Substitutions in a minibinder against an actinomycete DNA methyltransferase

The site on this DNA methyltransferase from Actinomycetes posed a problem of mixed chemistry. Small apolar residues and exposed backbone lay among arginines and glutamates, so a binder had to cover hydrophobic surface while accommodating polar groups and charges of both signs.

The target sequence was: MDEQTVEAVRSVVATIPAGETMSYGEVAARAGISSARLVGRILAEDGGDLPWHRVLRADGTCAPQVAVEQAARLRAEGVLLVDGRLPPERRRR

The 69-residue starting minibinder was: SNEDFFFDEDDDDLELPVIMFLNAQKFLARLMKKIASGEGTEEDKETVLQMFEQNREFLEAFRKKLKKQ

Predicted starting complex, target first:
Amino acid sequence: MDEQTVEAVRSVVATIPAGETMSYGEVAARAGISSARLVGRILAEDGGDLPWHRVLRADGTCAPQVAVEQAARLRAEGVLLVDGRLPPERRRR
Amino acid sequence: SNEDFFFDEDDDDLELPVIMFLNAQKFLARLMKKIASGEGTEEDKETVLQMFEQNREFLEAFRKKLKKQ
């Protein structure tokens, strides 16, 4: 994996403030890559020290494998999911 | 792009979902240890029960992938 790509994704995610979220697709766009799936892989493999819980799917849902932890971390920051989904008015582009 | 990032019926990539599952077990293990040491809150216990259900769902989805023709 290209180290510049990994570092670009990590830098974007590191800038998401507490109480805010970003979609995988928006992270990809800001990092200059076309693959939201690659963002997910980078965060799963190299993102444990980052606020990965602030990154959601475009429809406002969590990746199913980490949904409980992600919801708990978001709740601690004042971000509440409704039926497992961030309300549309809270979603970023 | 708008690619969804998760395990589903039409996705043959099993490695990434497994990595994410394993990461979640690290969090679960920390909570269970906290509870076992007597330091767990009621919220911690509820979170653990939710993670058991999440794990059950993941393992069932994985089982279906193993049996797919």

All structures and binding outcomes described here were computational predictions, and none was measured. Each round was compared with the baseline, the best design up to that point.

In the starting model, binder helix 2 laid L16, I19, M20 and F27 across the target, and its N23 hydrogen-bonded to the backbone of target A44. Helix 3 gathered around target V68, where binder Q54 bonded to the backbone of target Q65, A67 and V68. Binder D11, D13 and E15 formed salt bridges at target R37 and R41.

In round 1, once the binder acquired T47→I, the complex was predicted to be more stable. The helix 3 threonine had only grazed target V68, whereas isoleucine packed against target A72. A larger apolar side chain probably suited the alanine's methyl group better. The substitution entered the baseline.

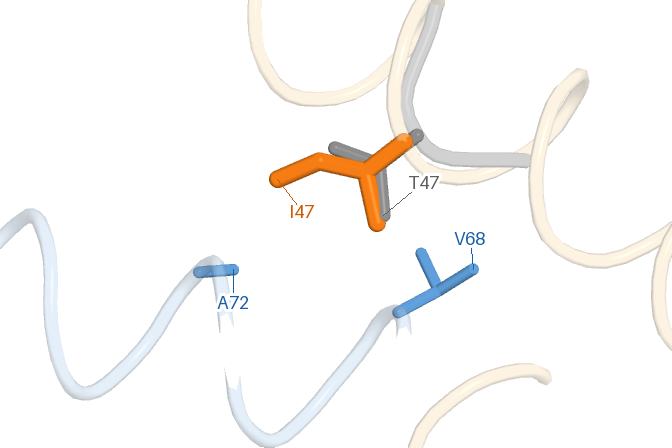
Binder T47→I near target V68 and A72, with the old side chain gray, the new one orange and target residues blue. Throughout, dashed lines are the polar contacts of just the one model drawn; the discussion ignores those that don't recur across predictions.

Round 2 concerned F27→N, which was predicted to hurt binding. Both side chains rested on target E69 from helix 2, but the small amide presumably covered less surface than the ring. F27 was retained.

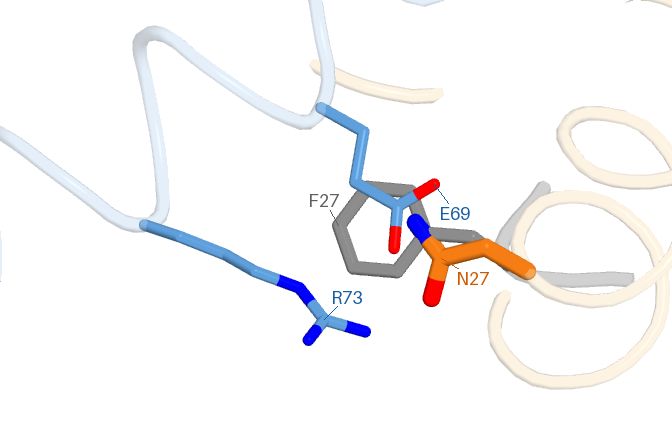
Binder F27→N beside target E69 and R73.

In round 3, D13→N + E15→D + M20→V + I47→F produced far looser predicted binding than the baseline. Binder D13 and E15 had paired with target R41, M20 had covered target Q65 and V66, and I47 had met target A72. The variant could not be placed reliably and was discarded, leaving the effects of lost charge and altered size unresolved.

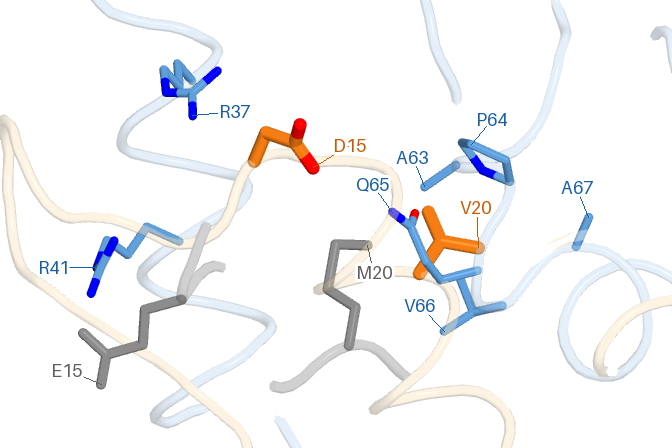
Binder M20→V + E15→D, overlaid on the baseline pose, with target R37, R41, Q65 and V66.

In round 4, N23→I + Q54→F was expected to impair binding severely. Both binder amides had hydrogen-bonded to target backbone, which neither apolar side chain could do. That loss may explain why no dependable complex emerged, although neither substitution was tested alone. The baseline stood.

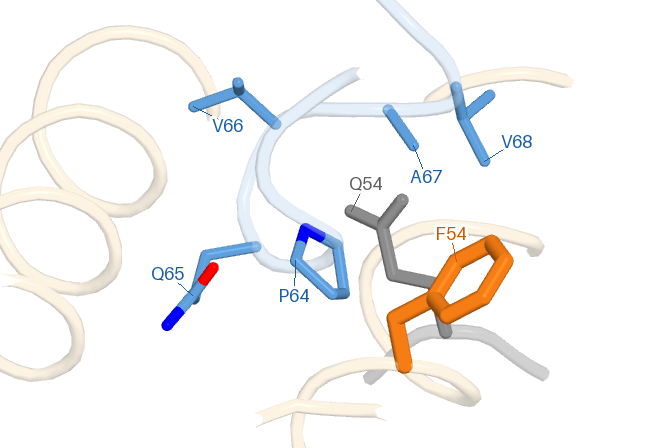
Binder Q54→F with target P64 through V68.

Round 5 examined F5→E + R30→V, modelled as tighter than the baseline. In helix 1, F5 had packed on target R37 and made a backbone hydrogen bond to it, while glutamate only brushed that arginine. In helix 2, valine made no lasting contact but removed a positive charge near target R73. Better charge complementarity may have outweighed the lost packing. Both substitutions were kept.

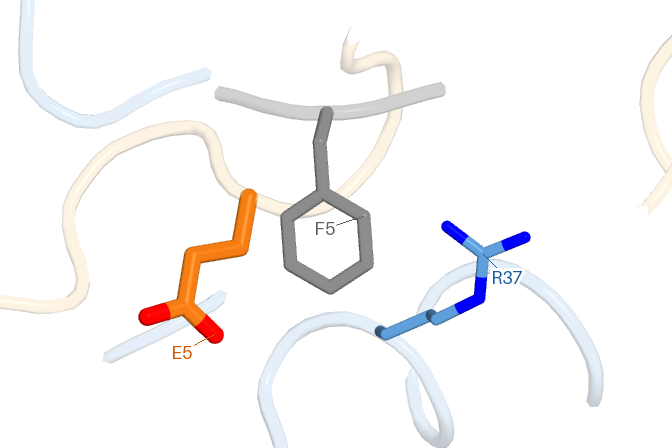
Binder F5→E beside target R37.

In round 6, with F6→L + P17→W + A24→N + F27→Y, the complex was predicted to be less stable. Binder F6, in helix 1, had covered target Y24, R37 and G40. Leucine exchanged target G40 for A36 and lost a backbone hydrogen bond to R37. In helix 2, tryptophan skimmed target Q65 where proline had packed, N24 gained a hydrogen bond to target E69, and Y27 preserved the old ring's contacts. The losses apparently exceeded the gain, and the set was dropped.

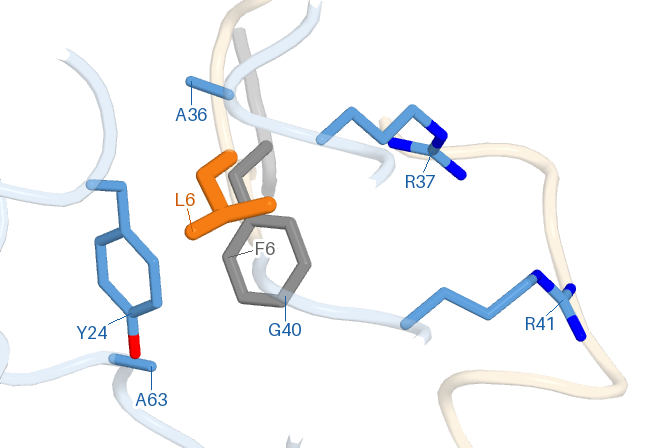
Binder F6→L among target Y24, A36, R37 and G40.

Round 7 turned to E15→Y + E43→Q, which left predicted binding about the same. Tyrosine gave up a salt bridge to target R41 but relieved a like-charge pairing with target E45, packing on both and hydrogen-bonding to the latter. In helix 3, glutamine lost a salt bridge to target R75. These changes may have cancelled, and neither was adopted.

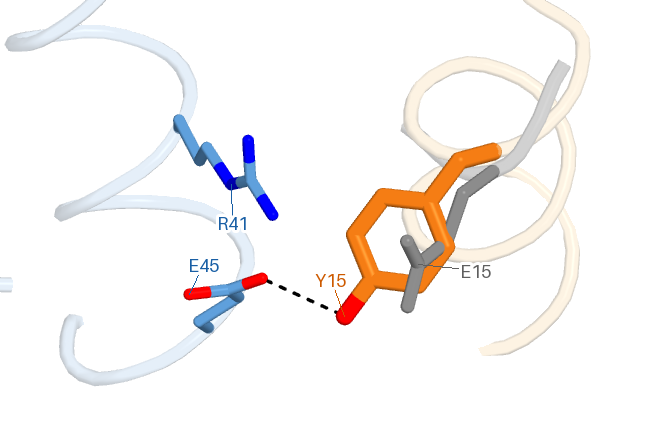
Binder E15→Y with target R41 and E45.

In round 8, F6→Y + I19→R gave looser computed binding than the baseline. Tyrosine lost the packing on target Y24 and the backbone bond to target R37. Arginine still lay against target A44 and E45 but formed no salt bridge, so its charge may have been poorly compensated. The pair was set aside.

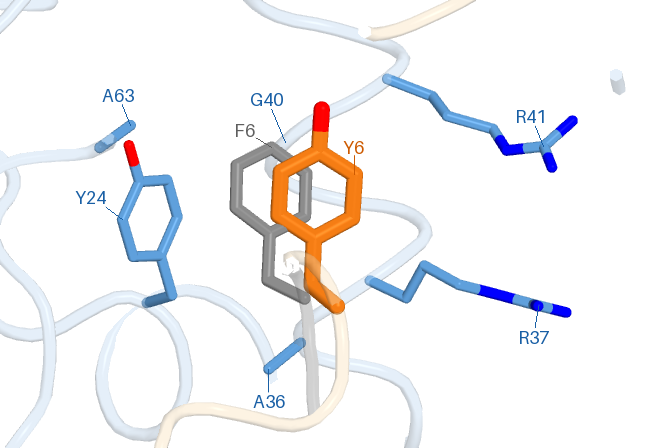
Binder F6→Y near target Y24, R37 and G40.

In round 9, F6→Y + F27→R was predicted to impair binding greatly. Here tyrosine kept target Y24 and G40 but lost R37. Arginine reached target W52 and formed a salt bridge with target E69, yet placed a positive charge beside target R73, where the ring had packed. Repulsion was a plausible contributor, and neither substitution was kept.

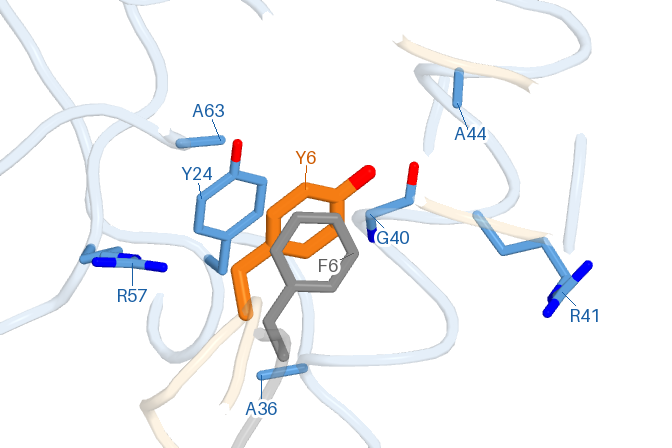
Binder F6→Y near target Y24, G40 and A63.

Round 10 tested L16→Y + N23→Y, modelled as far looser than the baseline. Binder L16 had rested on target R41, and N23 had bonded to the backbone of target A44. Two bulky rings may not have fitted this face of helix 2, but no trustworthy structure was available to show it. The baseline was unchanged.

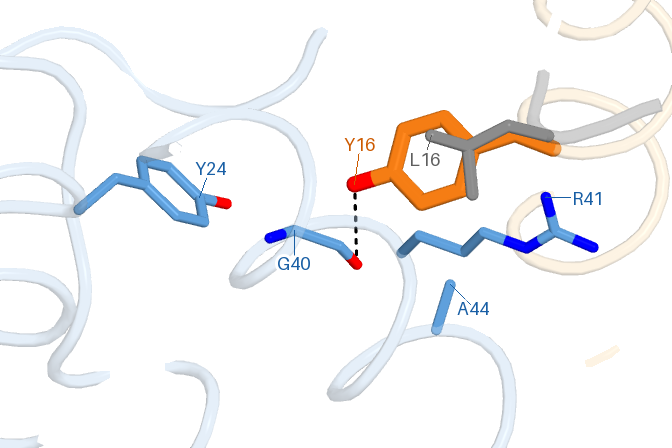
Binder L16→Y with target Y24, G40, R41 and A44.

In round 11, after the binder acquired F7→W + I47→V, the complex was expected to be less stable. The binder's loop aromatic moved from target R57 and A63 to P64, while the shorter valine scarcely reached target V68 and A72. Reduced packing at position 47 offered an explanation consistent with round 1, though it was not isolated. Both substitutions were dropped.

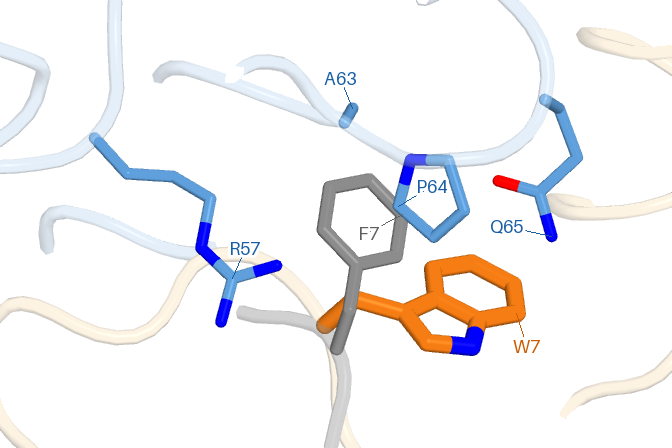
Binder F7→W near target R57, A63, P64 and Q65.

Round 12 concerned D4→F + P17→W + A24→N + I47→T, which hurt predicted binding badly. Binder D4 and A24 had made little or no contact, whereas P17 had packed on target Q65 and I47 on target A72. Reversing round 1 probably contributed, but the variant's placement was too uncertain to interpret. It was not retained.

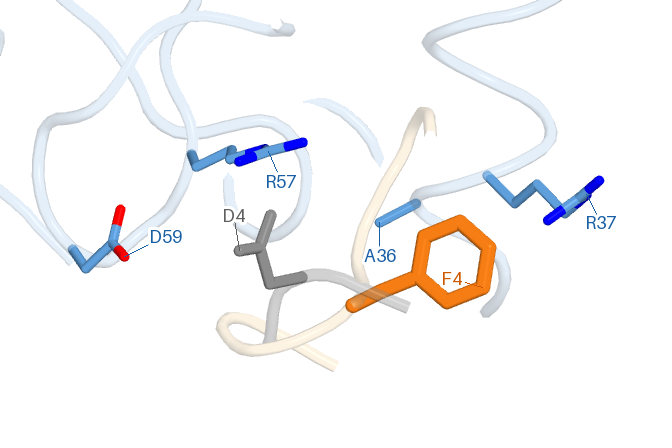
Binder D4→F with target A36, R37, R57 and D59.

In round 13, D4→F + E5→F + F6→L + P17→W produced looser modelled binding than the baseline. Binder F4 gained packing on target A36, and position 5 traded a glancing contact with target R37 for one with R57. Binder L6 and W17 repeated their losses from round 6, which the added rings apparently did not offset. The baseline stood.

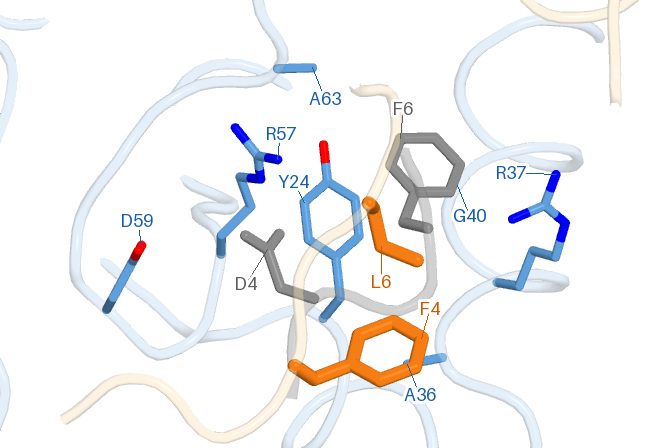
Binder F6→L + D4→F near target Y24, A36, R37 and G40.

In round 14, E57→K + K68→R was predicted to improve binding. Neither helix 3 position held a steady target contact before or after. Elsewhere, binder F6 shifted from target R37 and G40 to P64 and Q65, gaining a backbone hydrogen bond to Q65. The contacts did not explain how the substitutions acted. Both were carried forward.

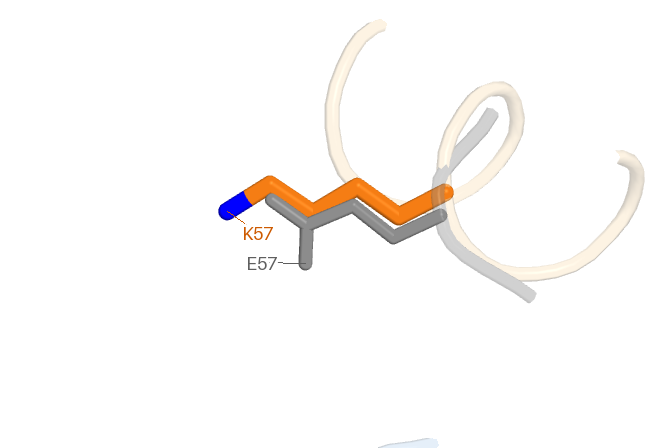
Binder E57→K, with no target residue near enough to draw.

Round 15 examined F6→Y + A24→S + V30→E + K67→E, modelled as tighter than the baseline. Tyrosine preserved the contacts with target P64 and Q65. Serine packed on target V66 and hydrogen-bonded to target E69, both of which alanine had only grazed. Binder E30 and E67 made no lasting contact, and E15 lost its salt bridge to target R41. Serine was a plausible but unproven source of the gain, and all four entered the baseline.

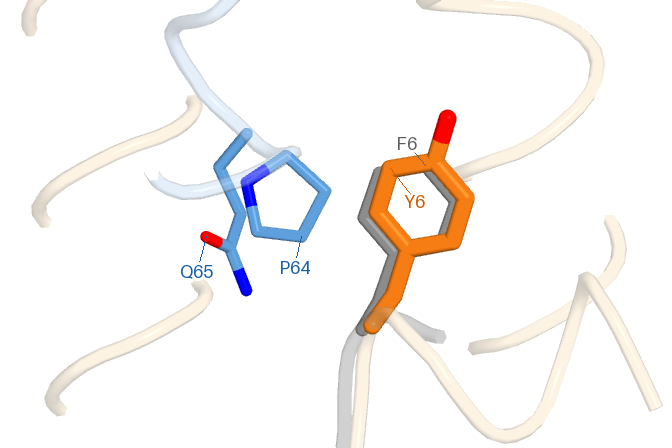
Binder F6→Y beside target P64 and Q65.

In round 16, with E5→R + D13→S + L16→A + M20→Y, the complex was predicted to be much less stable. Binder D13 had by then lost steady contact, but E5 had packed on target P64, L16 on target R41, and M20 on target Q65 and V66. Shrinking one helix 2 side chain while enlarging another may have spoiled the fit. The variant had no reliable binding mode and was discarded.

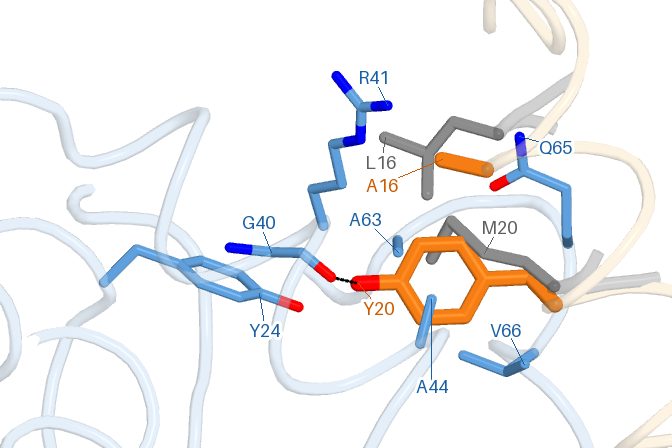
Binder M20→Y + L16→A with target R41, A44, Q65 and V66.

Round 17 turned to I19→Y + M51→W, which was expected to hurt binding severely. The original side chains had packed on target A44 and V68, respectively. Larger aromatics may have crowded these contacts, although the complex could not be modelled with confidence. Neither was adopted.

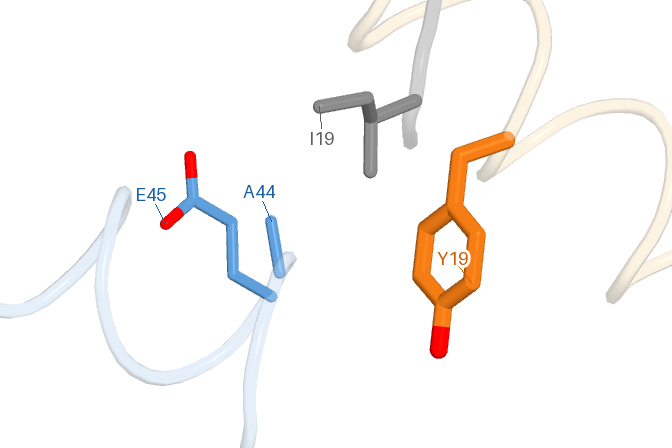
Binder I19→Y beside target A44 and E45.

The best design came from round 15 and carried F5→E + F6→Y + A24→S + R30→E + T47→I + E57→K + K67→E + K68→R. Its interface was modelled with confidence, and its predicted binding was far better than that of the starting design.

Its sequence was: SNEDEYFDEDDDDLELPVIMFLNSQKFLAELMKKIASGEGTEEDKEIVLQMFEQNRKFLEAFRKKLERQ

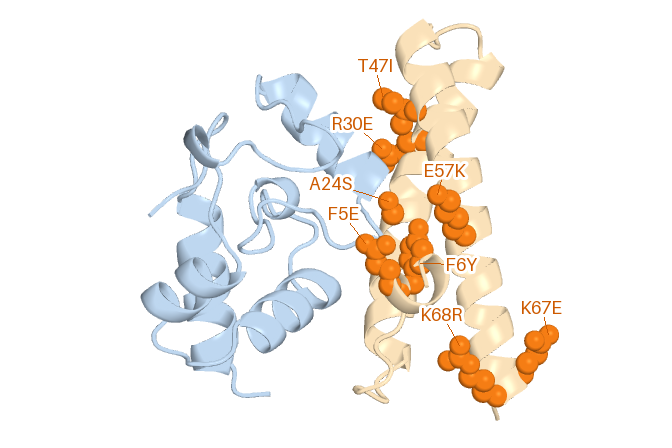
The final complex, with the target pale blue, the binder pale orange and side chains that differ from the start as orange spheres.

Overall, the predictions favored medium-sized apolar side chains at the core of the interface: binder L16 on target R41, I19 on target A44, M20 on target Q65 and V66, I47 on target A72, and M51 on target V68. They also favored binder F27 across target E69 and R73, and the amides N23 and Q54 against target backbone. Only positions 27 and 47 were tested singly, so the other preferences were inferred from grouped substitutions.

Around that core, the favored binder had an aromatic at position 6 and proline at 17, both against target Q65, a small hydrogen-bond donor at 24 facing target E69, and D11 paired with target R37. The predictions argued against positive charge near target R73, replacement of the backbone-binding amides, and bulky aromatics at binder positions 16, 17, 19, 20 and 51.